Biochemist: What surface does the binder cover on our target, the FdxN element excision controlling factor protein?

Target: MDTITQYRQQIKTVLENHARHVWDDRIQAQIIIDPERDHYQLVYVGWRDSKRCYGVILHLDIIDGKIWIQQDGTEIGTANELVELGVSKQDIVLGFDPPNLRHYTDFAIN

Starting binder, a 67-residue minibinder: EPIYTLREGRDKFISYMSARNPSFRKLIEAYEAGELSRDDLRALLEAYRRNNIHNEKVAPFFRYYDQ

Backbone model:
């Protein structure tokens, strides 16, 4: 299995794990994927009383063989989760960090 | 309220946010050491605030860094 195919499976595993951890039946966890362009999202949709609970919780892309974390609202952080699954830190970009600040991390700059 | 209570909560806030984003601690510490601009901090806090818009426990800490 090539690296990109492995990364696709690992991203789906991460999304599915976080979707399963939604314990509030007022909130729906939706996994939304564009497999042709390697866009992967987890979205929360719902209402808690009068409060709207809507937002993209995870947005991951595969770009030039690397996993870009564009949005990460999880409690445990998906970068470290991916590393535990075997993804090299040099294949992970924290896309939510401004480009000029990415050198402060052990992850790839681009 | 007194700044010392906000400082006690600083470590809690950083730990809470760092679980979600492993770069967060390093970047906040870089800002406090004068290595990052106010605009860099604002961009970081805006991105992270979106994931915590309903979390009133962290709102004072965002204000601390907005000054």
């Amino acid at each position: 299995m090539d690296t990109i195919t492995q990364y696709r499976q690992q991203i789906k595993t991460v999304l599915e794990n976080h979707a399963r951890h939604v314990w509030d039946d007022r909130i729906q966890a939706q996994i939304i994927i564009d497999p042709e362009r390697d866009h992967y999202q987890l979205v929360y949709v719902g209402w808690r009383d009068s409060k709207r609970c809507y937002g993209v919780i995870l947005h991951l892309d595969i770009i030039d063989g690397k996993i870009w974390i564009q949005q990460d609202g999880t409690e445990i952080g998906t970068a470290n989760e991916l590393v535990e699954l075997g993804v090299s830190k040099q294949d992970i970009v924290l896309g939510f960090d401004p480009p000029n600040l990415r050198h402060y991390t052990d992850f790839a700059i681009n | 309220e007194p700044i010392y209570t906000l400082r006690e909560g600083r470590d809690k806030f950083i730990s809470y946010m760092s679980a979600r984003n492993p770069s967060f601690r390093k970047l906040i510490e870089a800002y406090e050491a004068g290595e990052l601009s106010r605009d860099d901090l604002r961009a970081l806090l805006e991105a992270y605030r979106r994931n915590n818009i309903h979390n009133e426990k962290v709102a004072p800490f965002f204000r601390y860094y907005d000054q």

Structural biologist: A patch of strands, loops and short helices, mixing hydrophobic and polar side chains. Every structure and binding outcome here is computed, not measured.

Biochemist: If we swap in D40E, does the binder's predicted hold change?

Structural biologist: Not really. With either acid in its third helix, the binder has no reliable placement, so we keep the starting sequence.

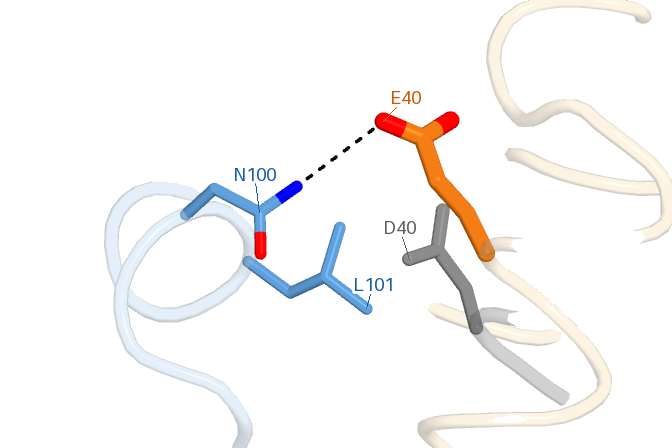
D40E near target N100 and L101, with the old side chain gray, the new orange and target residues blue. In every panel, a dashed line is a polar contact in that particular model; the description keeps to bonds found in a majority of the models.

Biochemist: Is N51L predicted to be a stronger binder?

Structural biologist: Yes, far stronger. The binder now docks convincingly, with this third-helix leucine against target Q71, D72 and F96. Trading an amide for a hydrocarbon probably supplies a hydrophobic anchor. This mutant becomes the current lead.

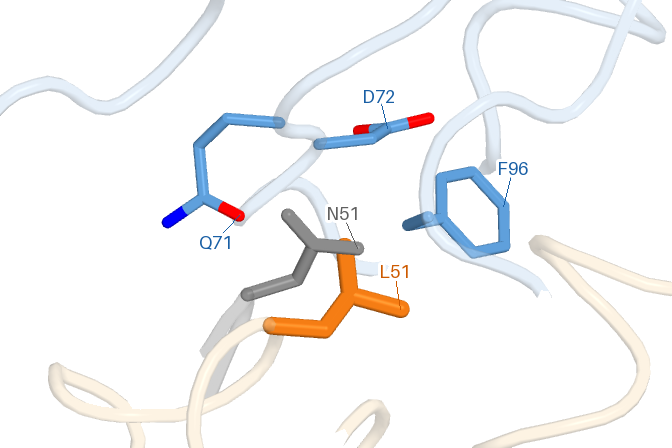
N51L by target Q71, D72 and F96, with the old binder overlaid on the new pose.

Biochemist: Does the modelled binder bind better with S23T?

Structural biologist: No, worse. In the second helix, serine hydrogen-bonds to the backbone of target Y104 and rests against T105. Threonine keeps the T105 contact but loses the bond, which may explain the drop.

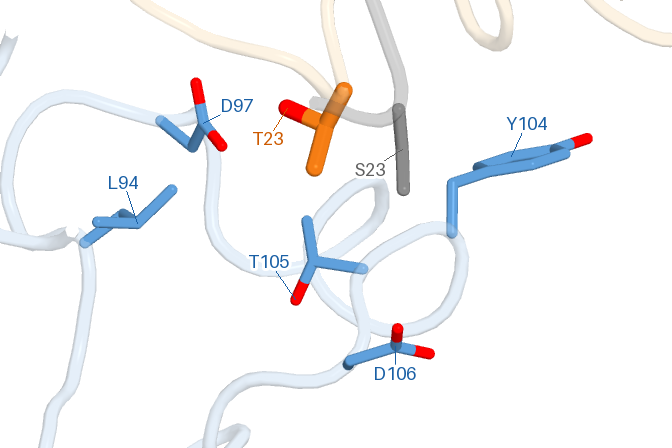
S23T amid target L94, D97, Y104, T105 and D106.

Biochemist: Is S23W neutral for predicted binding?

Structural biologist: No, it's detrimental. Tryptophan spreads over target Y104, T105 and D106, but also forfeits the hydrogen bond, and binder L27 leaves target L101. Extra bulk apparently doesn't compensate.

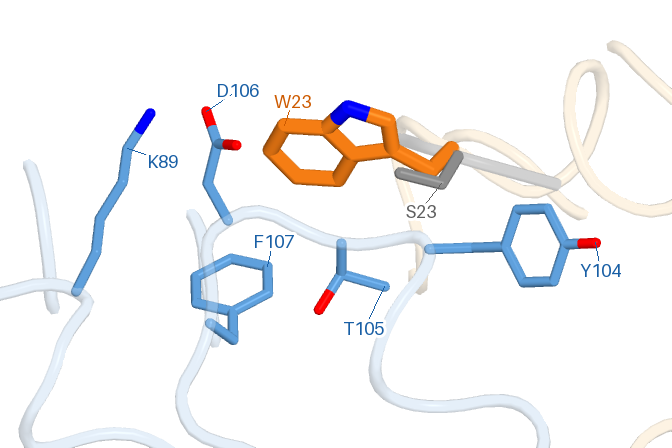
S23W with target K89 and Y104 through F107.

Biochemist: Does A47I strengthen the computed hold?

Structural biologist: No, it weakens it. This third-helix alanine touches target P98, and isoleucine adds F96. However, binder D40 loses target N100 and L101, suggesting that the larger side chain nudges the helix away.

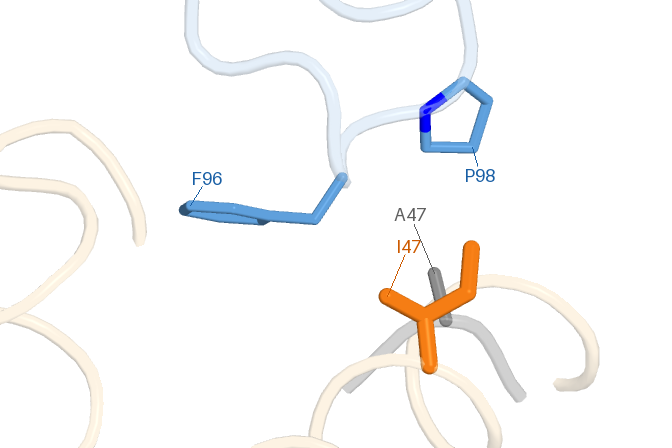
A47I beside target F96 and P98.

Biochemist: Would you expect K26M to push affinity up or down?

Structural biologist: Down. The second-helix lysine lies against target Y104, whereas methionine meets T105, and binder R20 loses its backbone hydrogen bond to target D72. Removing a positive charge near target D106 may also hurt.

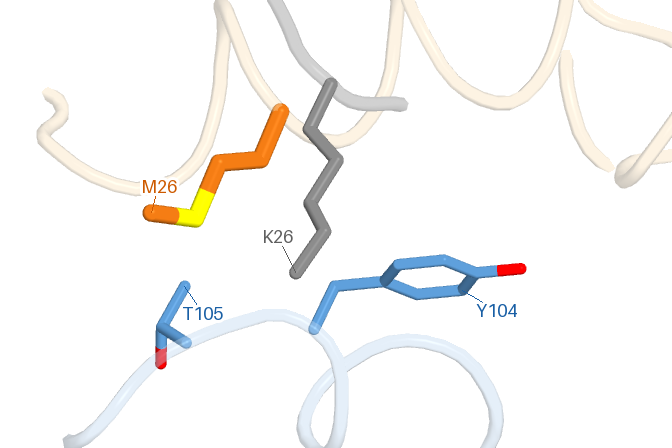
K26M beside target Y104 and T105.

Biochemist: With L44I swapped in, does the modelled grip differ?

Structural biologist: Yes, it loosens. Both third-helix side chains contact target L101, but binder R20 moves from target D72 to E75, and binder A19 leaves target I76. Branching nearer the backbone perhaps alters how the binder sits.

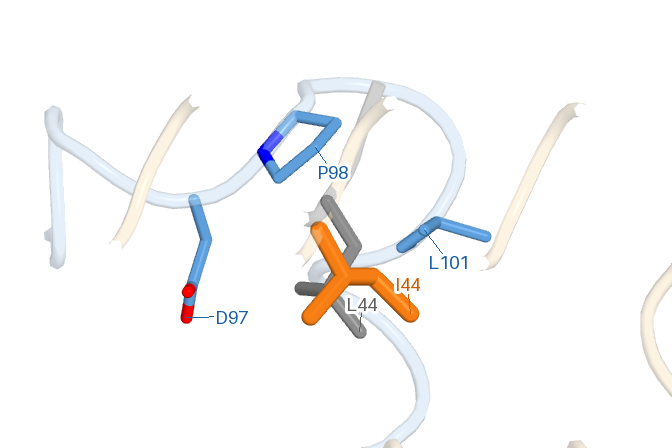
L44I near target D97, P98 and L101.

Biochemist: Is A19E computed to bind more strongly?

Structural biologist: No, more weakly. Alanine in the first helix nestles against target I76, while glutamate only grazes I76 and N80. A charge probably suits that hydrophobic neighbor poorly, despite new polar contacts elsewhere.

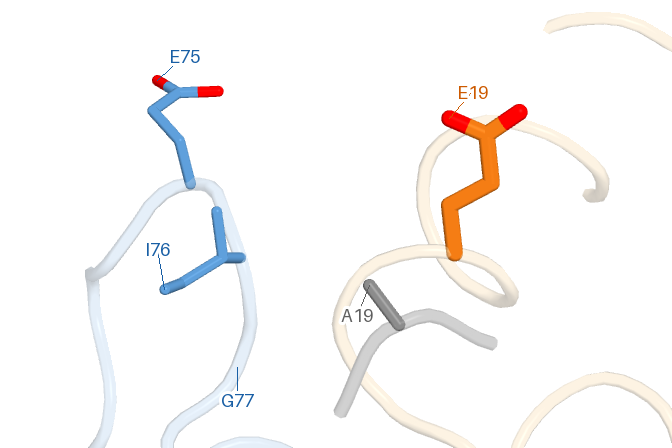
A19E by target E75, I76 and G77.

Biochemist: Is binding predicted to be better with A30E?

Structural biologist: No, far worse. The second-helix alanine sits against target Y104, and with glutamate the binder has no dependable docking position. Burying a carboxylate against that aromatic residue is probably costly.

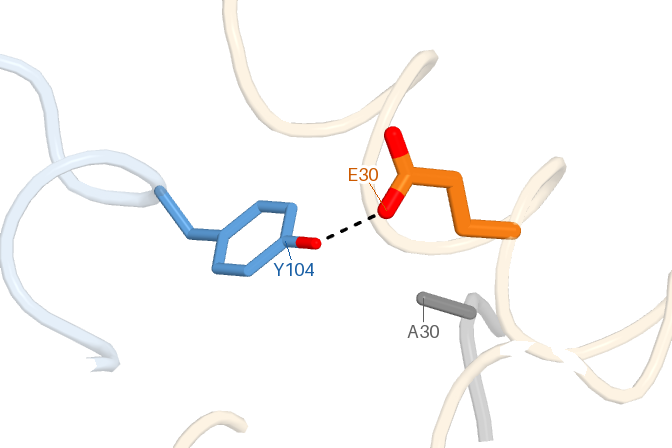
A30E beside target Y104.

Biochemist: Is R50Y a neutral replacement in the predictions?

Structural biologist: Yes, neutral. The third-helix arginine merely brushes target Q71. The mutant gains a backbone hydrogen bond there, but binder D40 loses target L101. The current lead still carries only N51L.

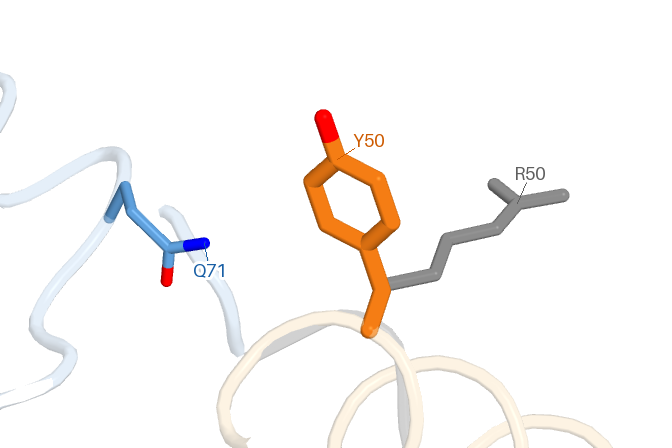
R50Y beside target Q71.

Biochemist: Does N52Y strengthen the predicted hold?

Structural biologist: Yes, it does. The third-helix asparagine has no lasting contact, whereas tyrosine lies across target G73 and T74 and hydrogen-bonds to the T74 backbone. A long ring tipped with a hydroxyl seems suited to that loop. The pose shifts: binder Y16 and N21 engage target E75, K26 forms a salt bridge with target D106, and R20 leaves target D72. The current lead is now N51L+N52Y.

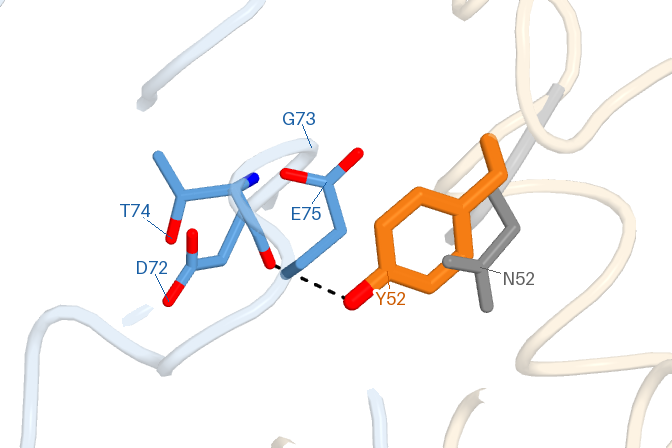
N52Y along target D72, G73, T74 and E75.

Biochemist: On this background, does S23T push predicted affinity up or down?

Structural biologist: Up. In the shifted pose, serine only skims the target, with no hydrogen bond to sacrifice. Threonine settles against target T105 and F107, its methyl plausibly filling a gap. A replacement's value can therefore depend on the pose. S23T joins the current lead.

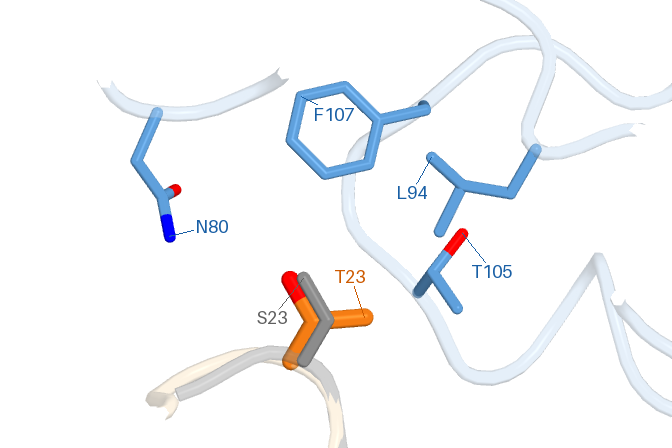
S23T amid target N80, L94, T105 and F107.

Biochemist: If we swap in L44Y, does the computed hold change?

Structural biologist: Yes, it weakens greatly. Tyrosine keeps the contact with target L101 and hydrogen-bonds to N100, but the pose moves, and binder Y16 and M17 lose target E75. Together with the isoleucine result, this suggests that leucine's particular shape matters.

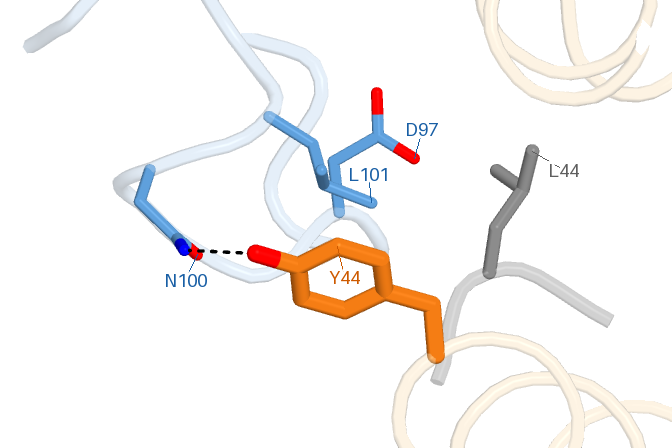
L44Y near target D97, N100 and L101.

Biochemist: Is R20D a stronger binder in the model?

Structural biologist: No, much weaker. The first-helix arginine only lightly contacts target E75 and I76, yet with aspartate the docking becomes uncertain. Repulsion from E75 is a plausible cause.

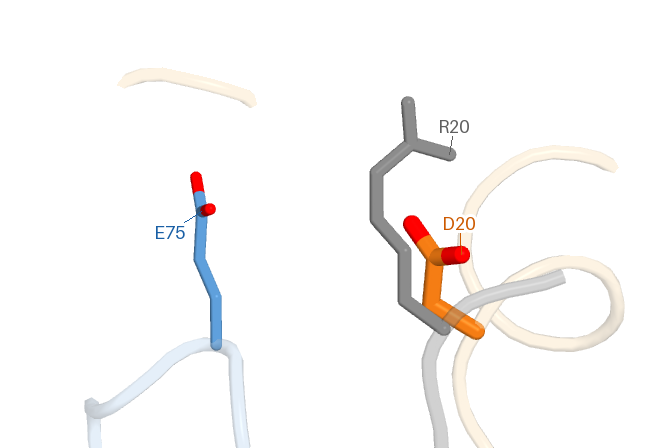
R20D near target E75.

Biochemist: Should we expect better binding with A30V?

Structural biologist: Yes, better. Valine keeps alanine's contact with target Y104 and probably offers it more nonpolar surface, without glutamate's charge. Binder N21 gains target I76 and N80, although binder T23 and L27 lose target T105. A30V is carried forward.

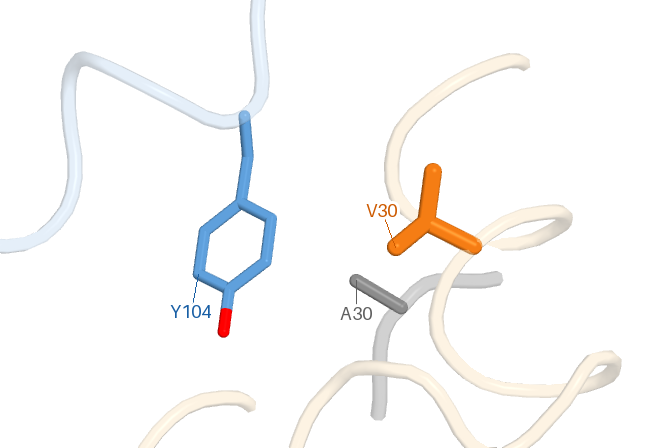
A30V beside target Y104.

Biochemist: Is Y31F neutral as far as predicted binding goes?

Structural biologist: No, it's detrimental. Neither ring, in the second helix, makes steady contact with the target. Binder N21 and P22 lose target N80 while other contacts form, but the contacts don't explain why the hydroxyl matters.

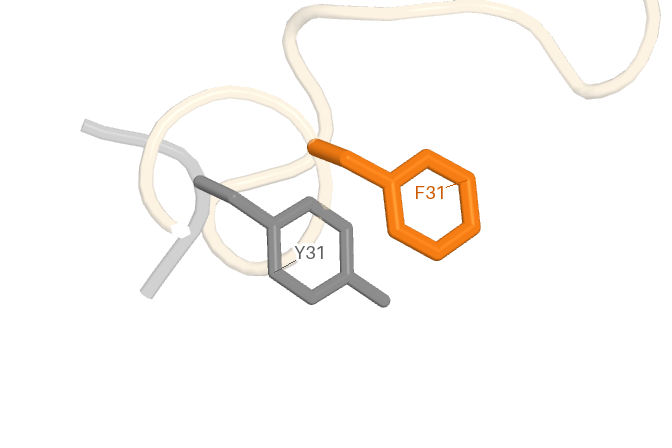
Y31F, with no target residue close enough to be drawn.

Biochemist: Which design is best overall?

Structural biologist: N51L+N52Y+S23T+A30V, which has a confidently modelled interface and is predicted to bind far better than the start.

Final binder: EPIYTLREGRDKFISYMSARNPTFRKLIEVYEAGELSRDDLRALLEAYRRLYIHNEKVAPFFRYYDQ

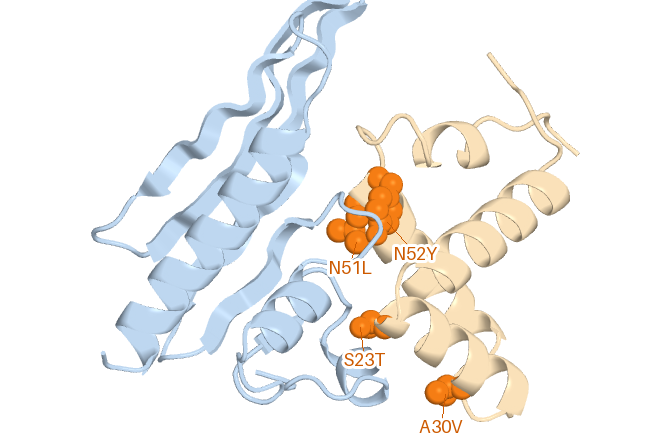
The final complex, with the target pale blue, the binder pale orange and the changed side chains as orange spheres.

Biochemist: So what does this target want from a binder?

Structural biologist: The predictions favor well-fitted hydrophobic contacts. Binder position 51 wants leucine against target Q71, D72 and F96, and 52 wants tyrosine along target G73 and T74. Position 44 prefers leucine against target L101, and 30 a compact nonpolar side chain like valine, joining binder L27 and L36 at target Y104.

Polar partners complete the modelled interface. Binder Y16, N21 and N55 hydrogen-bond to target E75, with R20 alongside. Binder T23 bonds to target N80 and touches F107, though threonine is favored only in the later pose. Binder K26 pairs with target D106, and binder E56 with target R48.

The predictions disfavor acids at binder positions 19, 20 and 30, large rings at 23 and 44, isoleucine at 44 and 47, methionine at 26, and losing the hydroxyl at 31. A new local contact often brings no predicted benefit when others are displaced.